# Substitutions in a nanobody directed at an Imm33 domain protein

The target is an immunity protein Imm33 domain-containing protein from Paenibacillus.

Target sequence: MLNYQNKKKYFLSADQIVQFIDSNEGCIASDRITVDGCKVGFMYREEVSGSPYPDSGWRFMAGDENEEYMDNADNHAIYLVNTICNYDPDIIPFLHSPPGTAFIRNERGALVLDKEWEEPDE

Starting nanobody, numbered sequentially along its chain: EVQLVESGGGLVQPGGSLRLSCTASGMISNILFFGWYRQAPGNQRELAATIDKNGTLKYADSVKGRFTISRDKNTVYLQMNSLKPEDTAVYYCHLVQDYKHQPISIYWGQGTQVTVSS

Structure prediction before any mutation:
Amino acid sequence: MLNYQNKKKYFLSADQIVQFIDSNEGCIASDRITVDGCKVGFMYREEVSGSPYPDSGWRFMAGDENEEYMDNADNHAIYLVNTICNYDPDIIPFLHSPPGTAFIRNERGALVLDKEWEEPDE
Amino acid sequence: EVQLVESGGGLVQPGGSLRLSCTASGMISNILFFGWYRQAPGNQRELAATIDKNGTLKYADSVKGRFTISRDKNTVYLQMNSLKPEDTAVYYCHLVQDYKHQPISIYWGQGTQVTVSS
């Protein structure tokens, strides 16, 4: 029964995923994007080392996740970056940005550099 | 679902050798990483050796030249030579895959104890 409790119904099916980028790097994305079908509203790239998967450092959110949602690991998963490109191709021009950068979707619908972003201490 | 079955651990004197093996079974597809992590008491789990989908090998600096990783389909091996007391740890088989464009899944074996003691 535990396997059924962890099974999510994704907004895109496997046969809808096409190759947008020639990369096998992974990322973390919120269920707001992959389960609920929202566009990326906030994305940041953190420095990584020693990750147990081929981690790009990219983290993707819809931007409407409250703190409780963000703190629940079950509301997120690890994906290929290419998979998230299928959910929102607007991220593609920014994927080369170095670790330590963040982008936020403005009121006009464009992803723009968030110059004031700092990764929270934990 | 993927299951990882490890074998080959044990007690060995310094300078000795052990060979670990791990076989993956179940719903296996696009394996991205397949290898071994280790955890000594009181320490964080750390990479020992891994092989990626392209066949590229990566070793922790502390084991380079003494450990050799190899892969045959769904089985990964770790040949551990010139063992030292600091190699004493639980060794965990580790597999990362992208199964049919669902989330990347990370799997861990149950761990096998390696003890290097005189």

Every structure and outcome here is a computed prediction about the binding interface, and none is measured.

## 1. F33D and I104Y

The starting nanobody is our template. Its F33, in CDR1, rests against target P54. Its I104, in CDR3, lies against the target strand I78, Y79 and L80, with a backbone-to-backbone hydrogen bond to I78. Will F33D and I104Y let the binder engage the target more strongly?

Prediction: No, far less strongly.

No reliable binding pose emerges. A charge beside proline and a bulky ring against the strand could each be responsible.

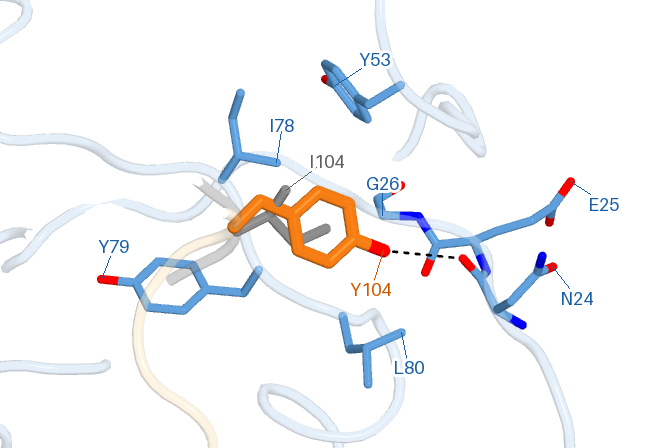
Binder I104Y near target I78, Y79 and L80, with the old side chain gray, the new one orange and target residues blue. Here and below, any dashes link polar atoms that lie close in one sampled model; the text goes by what most predictions agree on, which may be fewer bonds.

## 2. D98T and I104N

Binder D98, also in CDR3, touches target L80, as I104 does. Does pairing D98T with I104N strengthen predicted binding?

Prediction: No, binding gets much weaker.

The binder cannot be placed with confidence. Asparagine is near isoleucine in size but polar, so it may suit the nonpolar strand poorly, though D98T could contribute.

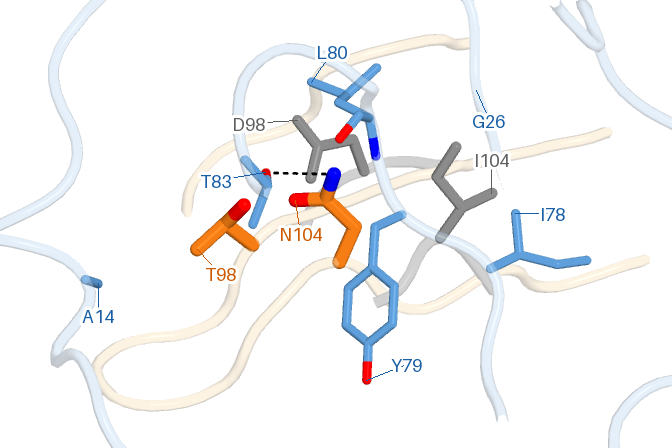
Binder I104N and D98T near target I78, Y79, L80 and T83.

## 3. L32I and I104Y

Binder L32 reaches target L80 from CDR1, while I104 covers target residues 78 to 80. Do L32I and I104Y raise, lower or preserve predicted binding?

Prediction: They lower it sharply.

Again the pose is uncertain. Tyrosine at 104 has now fared badly with two different partners, which casts suspicion on it without isolating it.

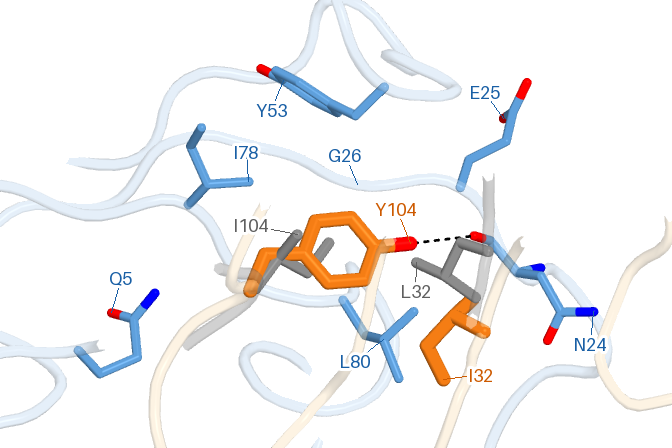
Binder I104Y and L32I near target G26, I78 and L80.

## 4. D98V and P103W

In CDR3, D98 contacts target L80, and P103 nestles against target Y10, A77 and Y79. How would predicted binding shift with D98V and P103W?

Prediction: It would likely weaken greatly.

There is no dependable pose to inspect. Tryptophan may be too large for the space proline occupies, but we cannot separate its effect from that of D98V.

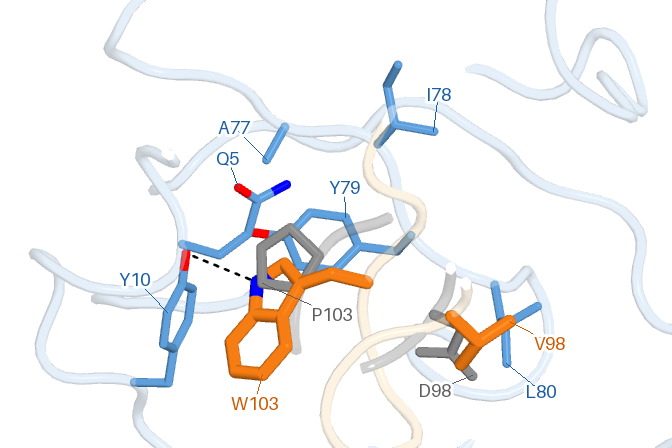
Binder P103W and D98V near target Y10, A77, Y79 and L80.

## 5. I104A

Binder I104 meets the target strand with both its backbone and its side chain. Is there any binding penalty from I104A alone?

Prediction: Yes, a large penalty.

One substitution is enough to leave the pose unresolved. Alanine retains the backbone groups that bond to target I78, so the side chain itself appears necessary, probably for covering the nonpolar surface around that bond.

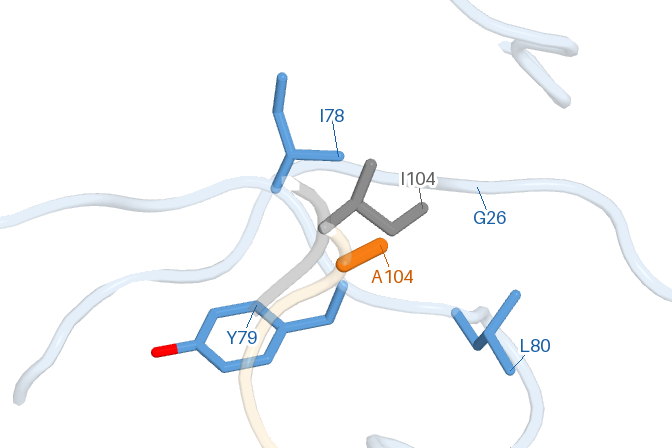
Binder I104A near target G26, I78, Y79 and L80.

## 6. L32F

Binder L32 sits against target L80, leucine on leucine. Will L32F let the binder engage the target more strongly?

Prediction: No, less strongly.

F32 keeps the L80 contact and also reaches target N24. An added contact need not help: the rigid ring may fit less comfortably here, though the contacts alone do not explain the decline.

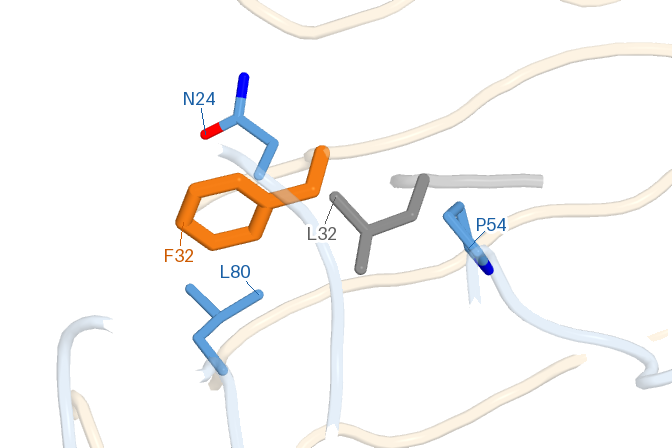
Binder L32F near target N24, P54 and L80.

## 7. H94L and I104R

Binder H94, at the base of CDR3, hydrogen-bonds to the backbone of target P52, and I104 lies along the target strand. Do H94L and I104R strengthen predicted binding?

Prediction: No, binding gets far weaker.

No convincing complex forms in the model. Leucine's side chain cannot make histidine's hydrogen bond, and arginine brings a long, charged group to a nonpolar patch. Either could account for the loss.

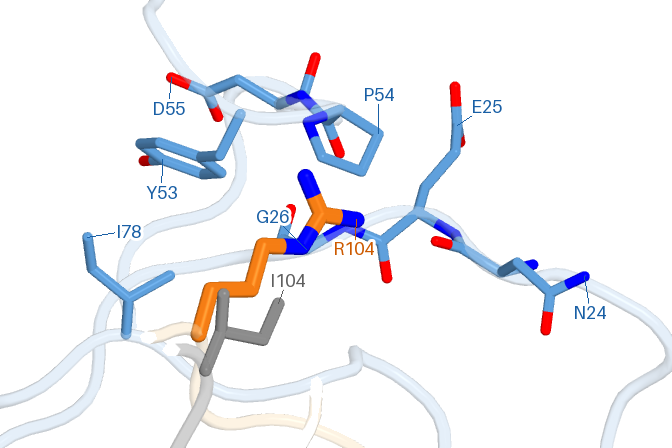
Binder I104R, with the variant laid onto the earlier design's pose, near target E25, Y53, D55 and I78.

## 8. L32E and I104L

Both binder L32 and I104 touch target L80, and I104 also meets I78 and Y79. Do L32E and I104L raise, lower or preserve predicted binding?

Prediction: They roughly preserve it.

L104 keeps the backbone bond and all three strand contacts, and E32 still touches L80. The pose shifts, and binder Q102 gains hydrogen bonds to target Y87 and the backbone of target L12. Leucine plausibly works because it matches isoleucine in size and character, although the new bonds could mask a cost. The template stays unchanged.

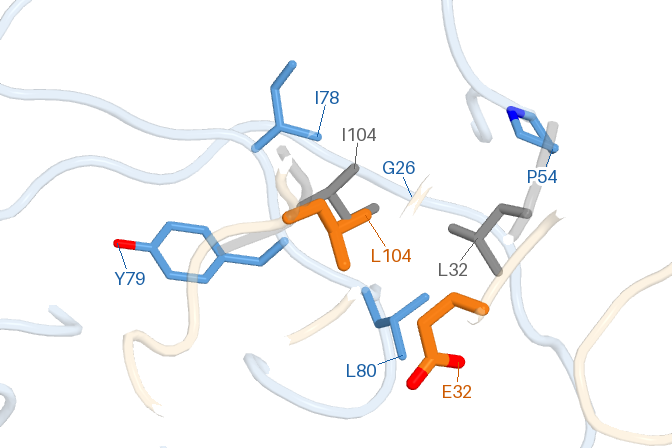
Binder I104L and L32E near target I78, Y79 and L80.

## 9. I104H

The template still presents I104 to target I78, Y79 and L80. How would predicted binding shift with I104H?

Prediction: It would likely weaken a great deal.

The model offers no trustworthy pose. With only one substitution, the cause lies at 104, where a flat, polar ring seems a poor replacement for a branched hydrocarbon.

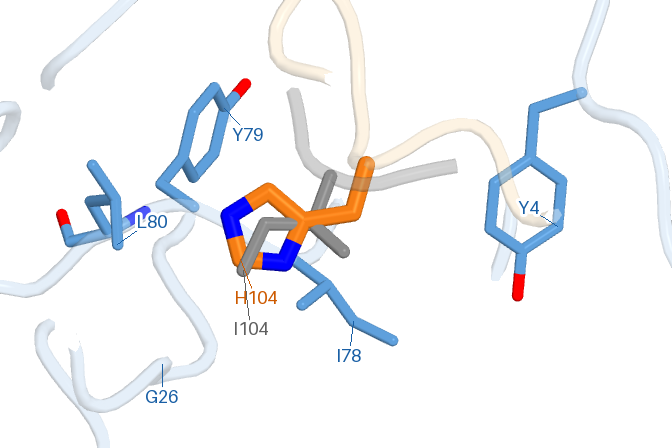
Binder I104H near target G26, I78, Y79 and L80.

## 10. I104V and I106F

While I104 holds the target strand, binder I106, further along CDR3, leans on the target loop at P52 and Y53. Is there any binding penalty from I104V with I106F?

Prediction: Yes, a penalty.

The pose is uncertain here too. Both residues remain hydrophobic, so shape is the likelier problem: valine may leave a gap, phenylalanine may crowd the loop, or both.

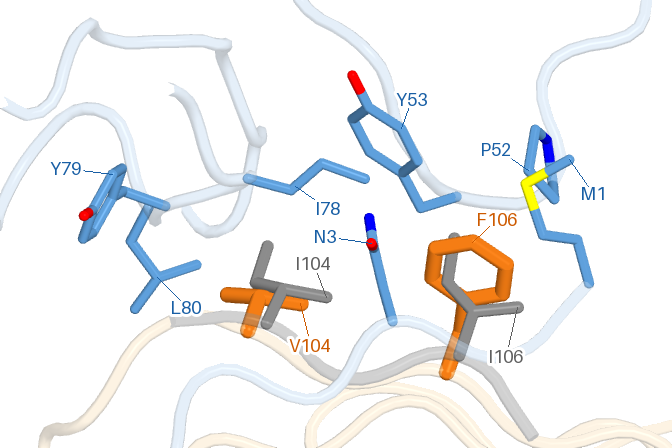
Binder I104V and I106F near target P52, Y53, I78, Y79 and L80.

## 11. H101F and I106L

In CDR3, H101 touches target I17, and I106 touches target P52 and Y53. Will H101F and I106L let the binder engage the target more strongly?

Prediction: Yes, much more strongly.

Each new residue keeps its predecessor's partners. Phenylalanine offers I17 a wholly nonpolar ring, and leucine's different branching may sit better against the loop. Neither can claim the gain alone, and both enter the new template.

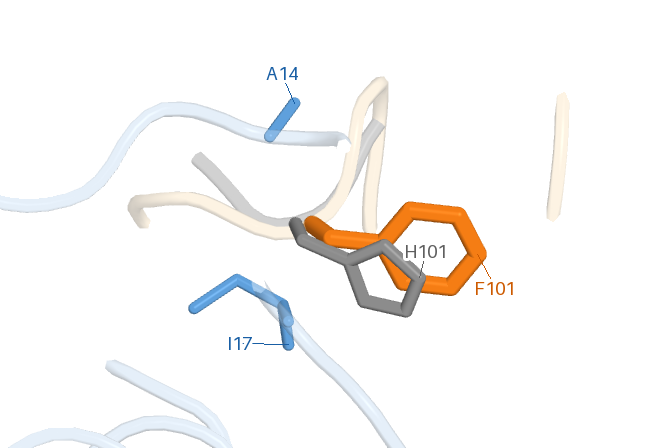
Binder H101F near target A14 and I17.

## 12. K53R and D98N

Binder K53, in CDR2, lies against target N24, and D98 against target L80. Do K53R and D98N strengthen predicted binding?

Prediction: No, binding gets much weaker.

These substitutions look conservative, yet the binder loses its well-defined placement. Arginine's broader tip or the missing negative charge at 98 might matter, but no contacts are available to settle it.

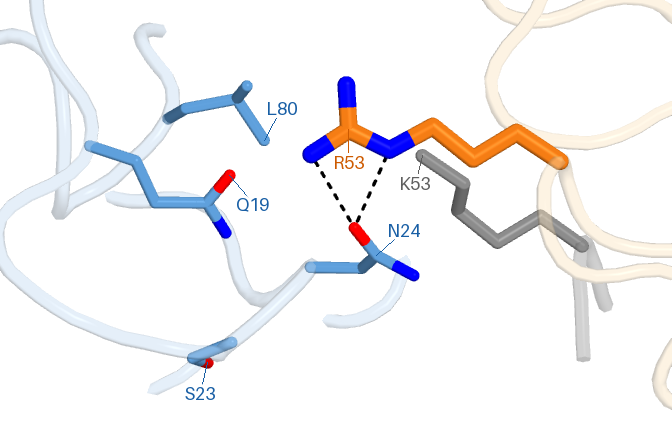
Binder K53R near target S23, N24 and L80.

## 13. K53Y and H94S

Binder K53 touches target N24, while H94 both rests on target P52 and hydrogen-bonds to its backbone. Do K53Y and H94S raise, lower or preserve predicted binding?

Prediction: They lower it substantially.

The binder's new tyrosine keeps the N24 contact and adds a hydrogen bond to it, but S94 makes no lasting contact with the target. Serine is probably too short to reach P52. That loss is the more evident explanation, although K53Y is not cleared.

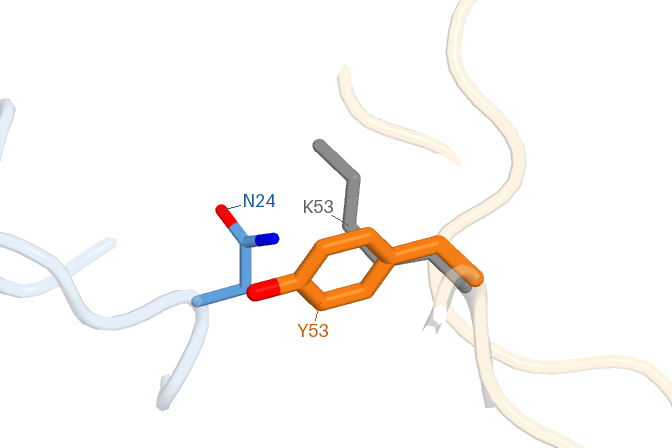
Binder K53Y beside target N24.

## 14. L32M

Binder L32 still rests on target L80. How would predicted binding shift with L32M?

Prediction: It would likely weaken markedly.

M32 touches target N24 in place of L80. Binder D98 also loses L80, and I104 loses target Y79, while Q102 gains a hydrogen bond to target Y87. The flexible methionine seems to unsettle packing along the strand. Since glutamate kept the L80 contact in step 8, fit may matter more here than hydrophobicity.

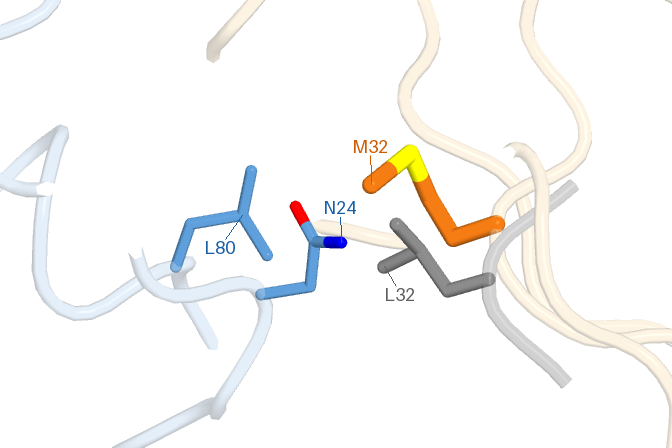
Binder L32M near target N24 and L80.

## 15. Q102T and I104Y

In the current template, CDR3 residue Q102 touches target Y10, and I104 retains its place on the strand. Is there any binding penalty from Q102T with I104Y?

Prediction: Yes, a heavy one.

No credible pose results. Every variant carrying tyrosine at 104 has behaved this way, which suggests the ring does not fit and tells us little about Q102T.

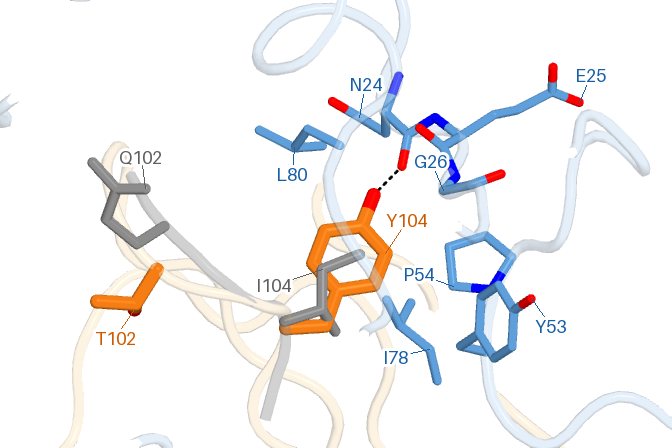
Binder I104Y and Q102T near target G26, Y53, I78 and L80.

## 16. P103S

Binder P103 sits among target Y10, A77 and Y79. Will P103S let the binder engage the target more strongly?

Prediction: No, about as strongly.

S103 gives up A77, keeps Y10 and Y79, touches target N6 and hydrogen-bonds to Y10. Elsewhere, binder E1 forms a salt bridge with target K7, binder R45 meets target M1, and binder Q102 meets target A14. These gains may just offset proline's packing and rigidity. The template keeps P103.

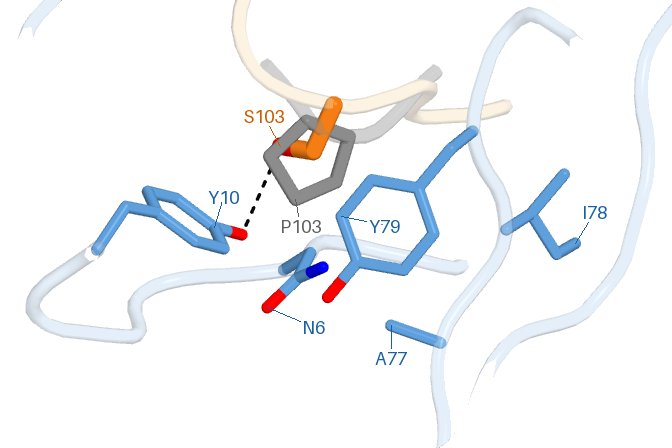
Binder P103S near target N6, Y10, A77 and Y79.

## 17. L106V

Binder L106 spans target P52 and Y53. Does L106V strengthen predicted binding?

Prediction: No, binding gets far weaker.

V106 retains P52 but loses target Y53. Isoleucine and leucine both reach that ring, so valine, one carbon smaller, is probably too short.

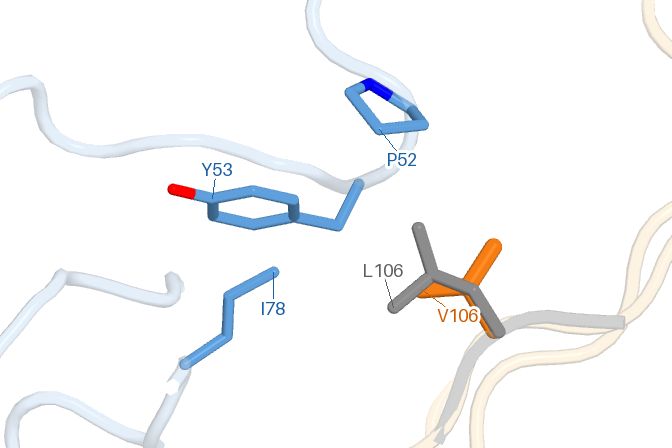
Binder L106V near target P52, Y53 and I78.

## 18. F33L

Binder F33 lays its ring against target P54. Does F33L raise, lower or preserve predicted binding?

Prediction: It raises it.

L33 still touches P54, so the contacts do not reveal why. A smaller nonpolar side chain may let the target loop settle more comfortably against CDR1. F33L joins the template.

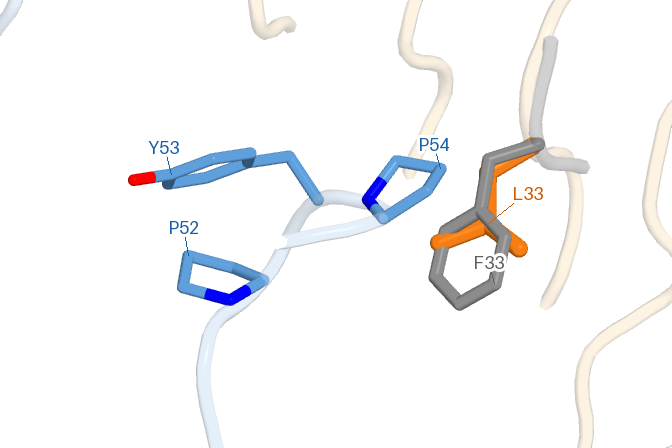
Binder F33L near target P52, Y53 and P54.

## 19. Q97D and Q102G

In CDR3, Q97 has no persistent target contact, while Q102 rests on target Y10. How would predicted binding shift with Q97D and Q102G?

Prediction: It would likely weaken.

D97 also stays clear of the target, and G102 only grazes target Y10 and Y79. Binder F101 moves off target I17 onto S13 and A14. Glycine may loosen the loop as well as remove packing, though an indirect effect of Q97D remains possible. Neither substitution is kept.

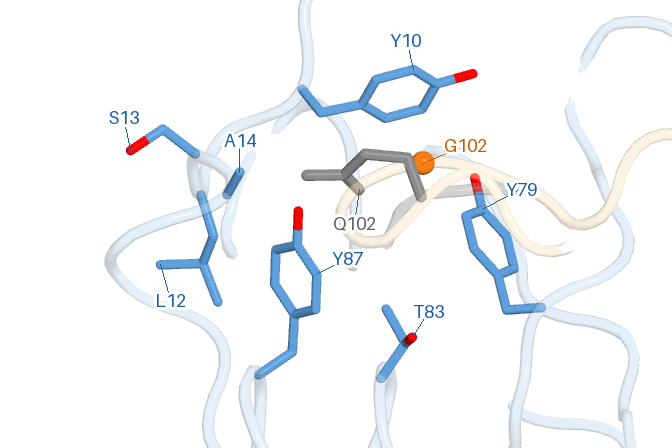
Binder Q102G near target Y10, S13, A14 and Y79.

## What this target asks of a binder

The best design is the template from step 18, carrying F33L, H101F and I106L. Its interface is modelled with confidence, and its predicted binding is far stronger than the starting nanobody's.

Final sequence: EVQLVESGGGLVQPGGSLRLSCTASGMISNILLFGWYRQAPGNQRELAATIDKNGTLKYADSVKGRFTISRDKNTVYLQMNSLKPEDTAVYYCHLVQDYKFQPISLYWGQGTQVTVSS

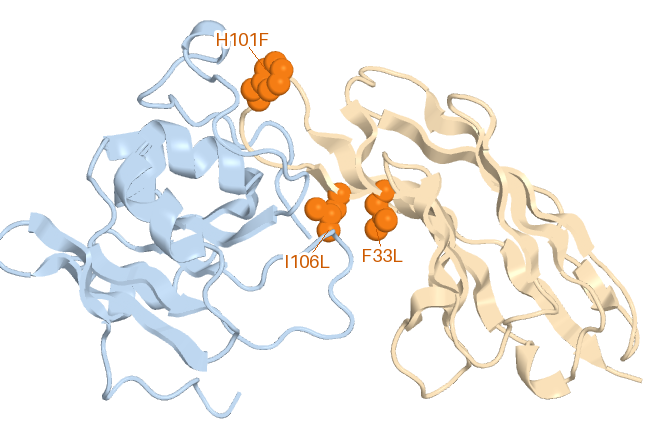
The whole final complex, with the target pale blue, the binder pale orange and side chains that differ from the start as orange spheres.

The predictions favor a CDR3 that hydrogen-bonds to the backbone of target I78 and covers that strand with isoleucine at binder position 104, or possibly leucine. Alanine and histidine are each very costly there, and tyrosine, asparagine, arginine and valine appear only in poorer pairs. Around the strand, the preferred arrangement keeps binder L32 and D98 on target L80, with phenylalanine and methionine best avoided at 32. Binder position 103 accepts a small residue, proline or serine, beside target Y10 and Y79.

At the target loop P52 to P54, the predictions favor leucine at binder position 33, histidine at 94 for its bond to P52, and leucine at 106, long enough to reach target Y53 where valine falls short. In the final model, binder V96 also touches target Y53, framework residues Y37 and W108 touch P52, and L106 reaches target L2.

Toward target I17 and Y10, the favored binder residues are F101 and Q102, although the benefit of F101 is seen only together with L106. Across the interface, the predictions favor closely fitted, mostly nonpolar side chains, and extra bulk or extra hydrogen bonds do not by themselves bring a predicted gain.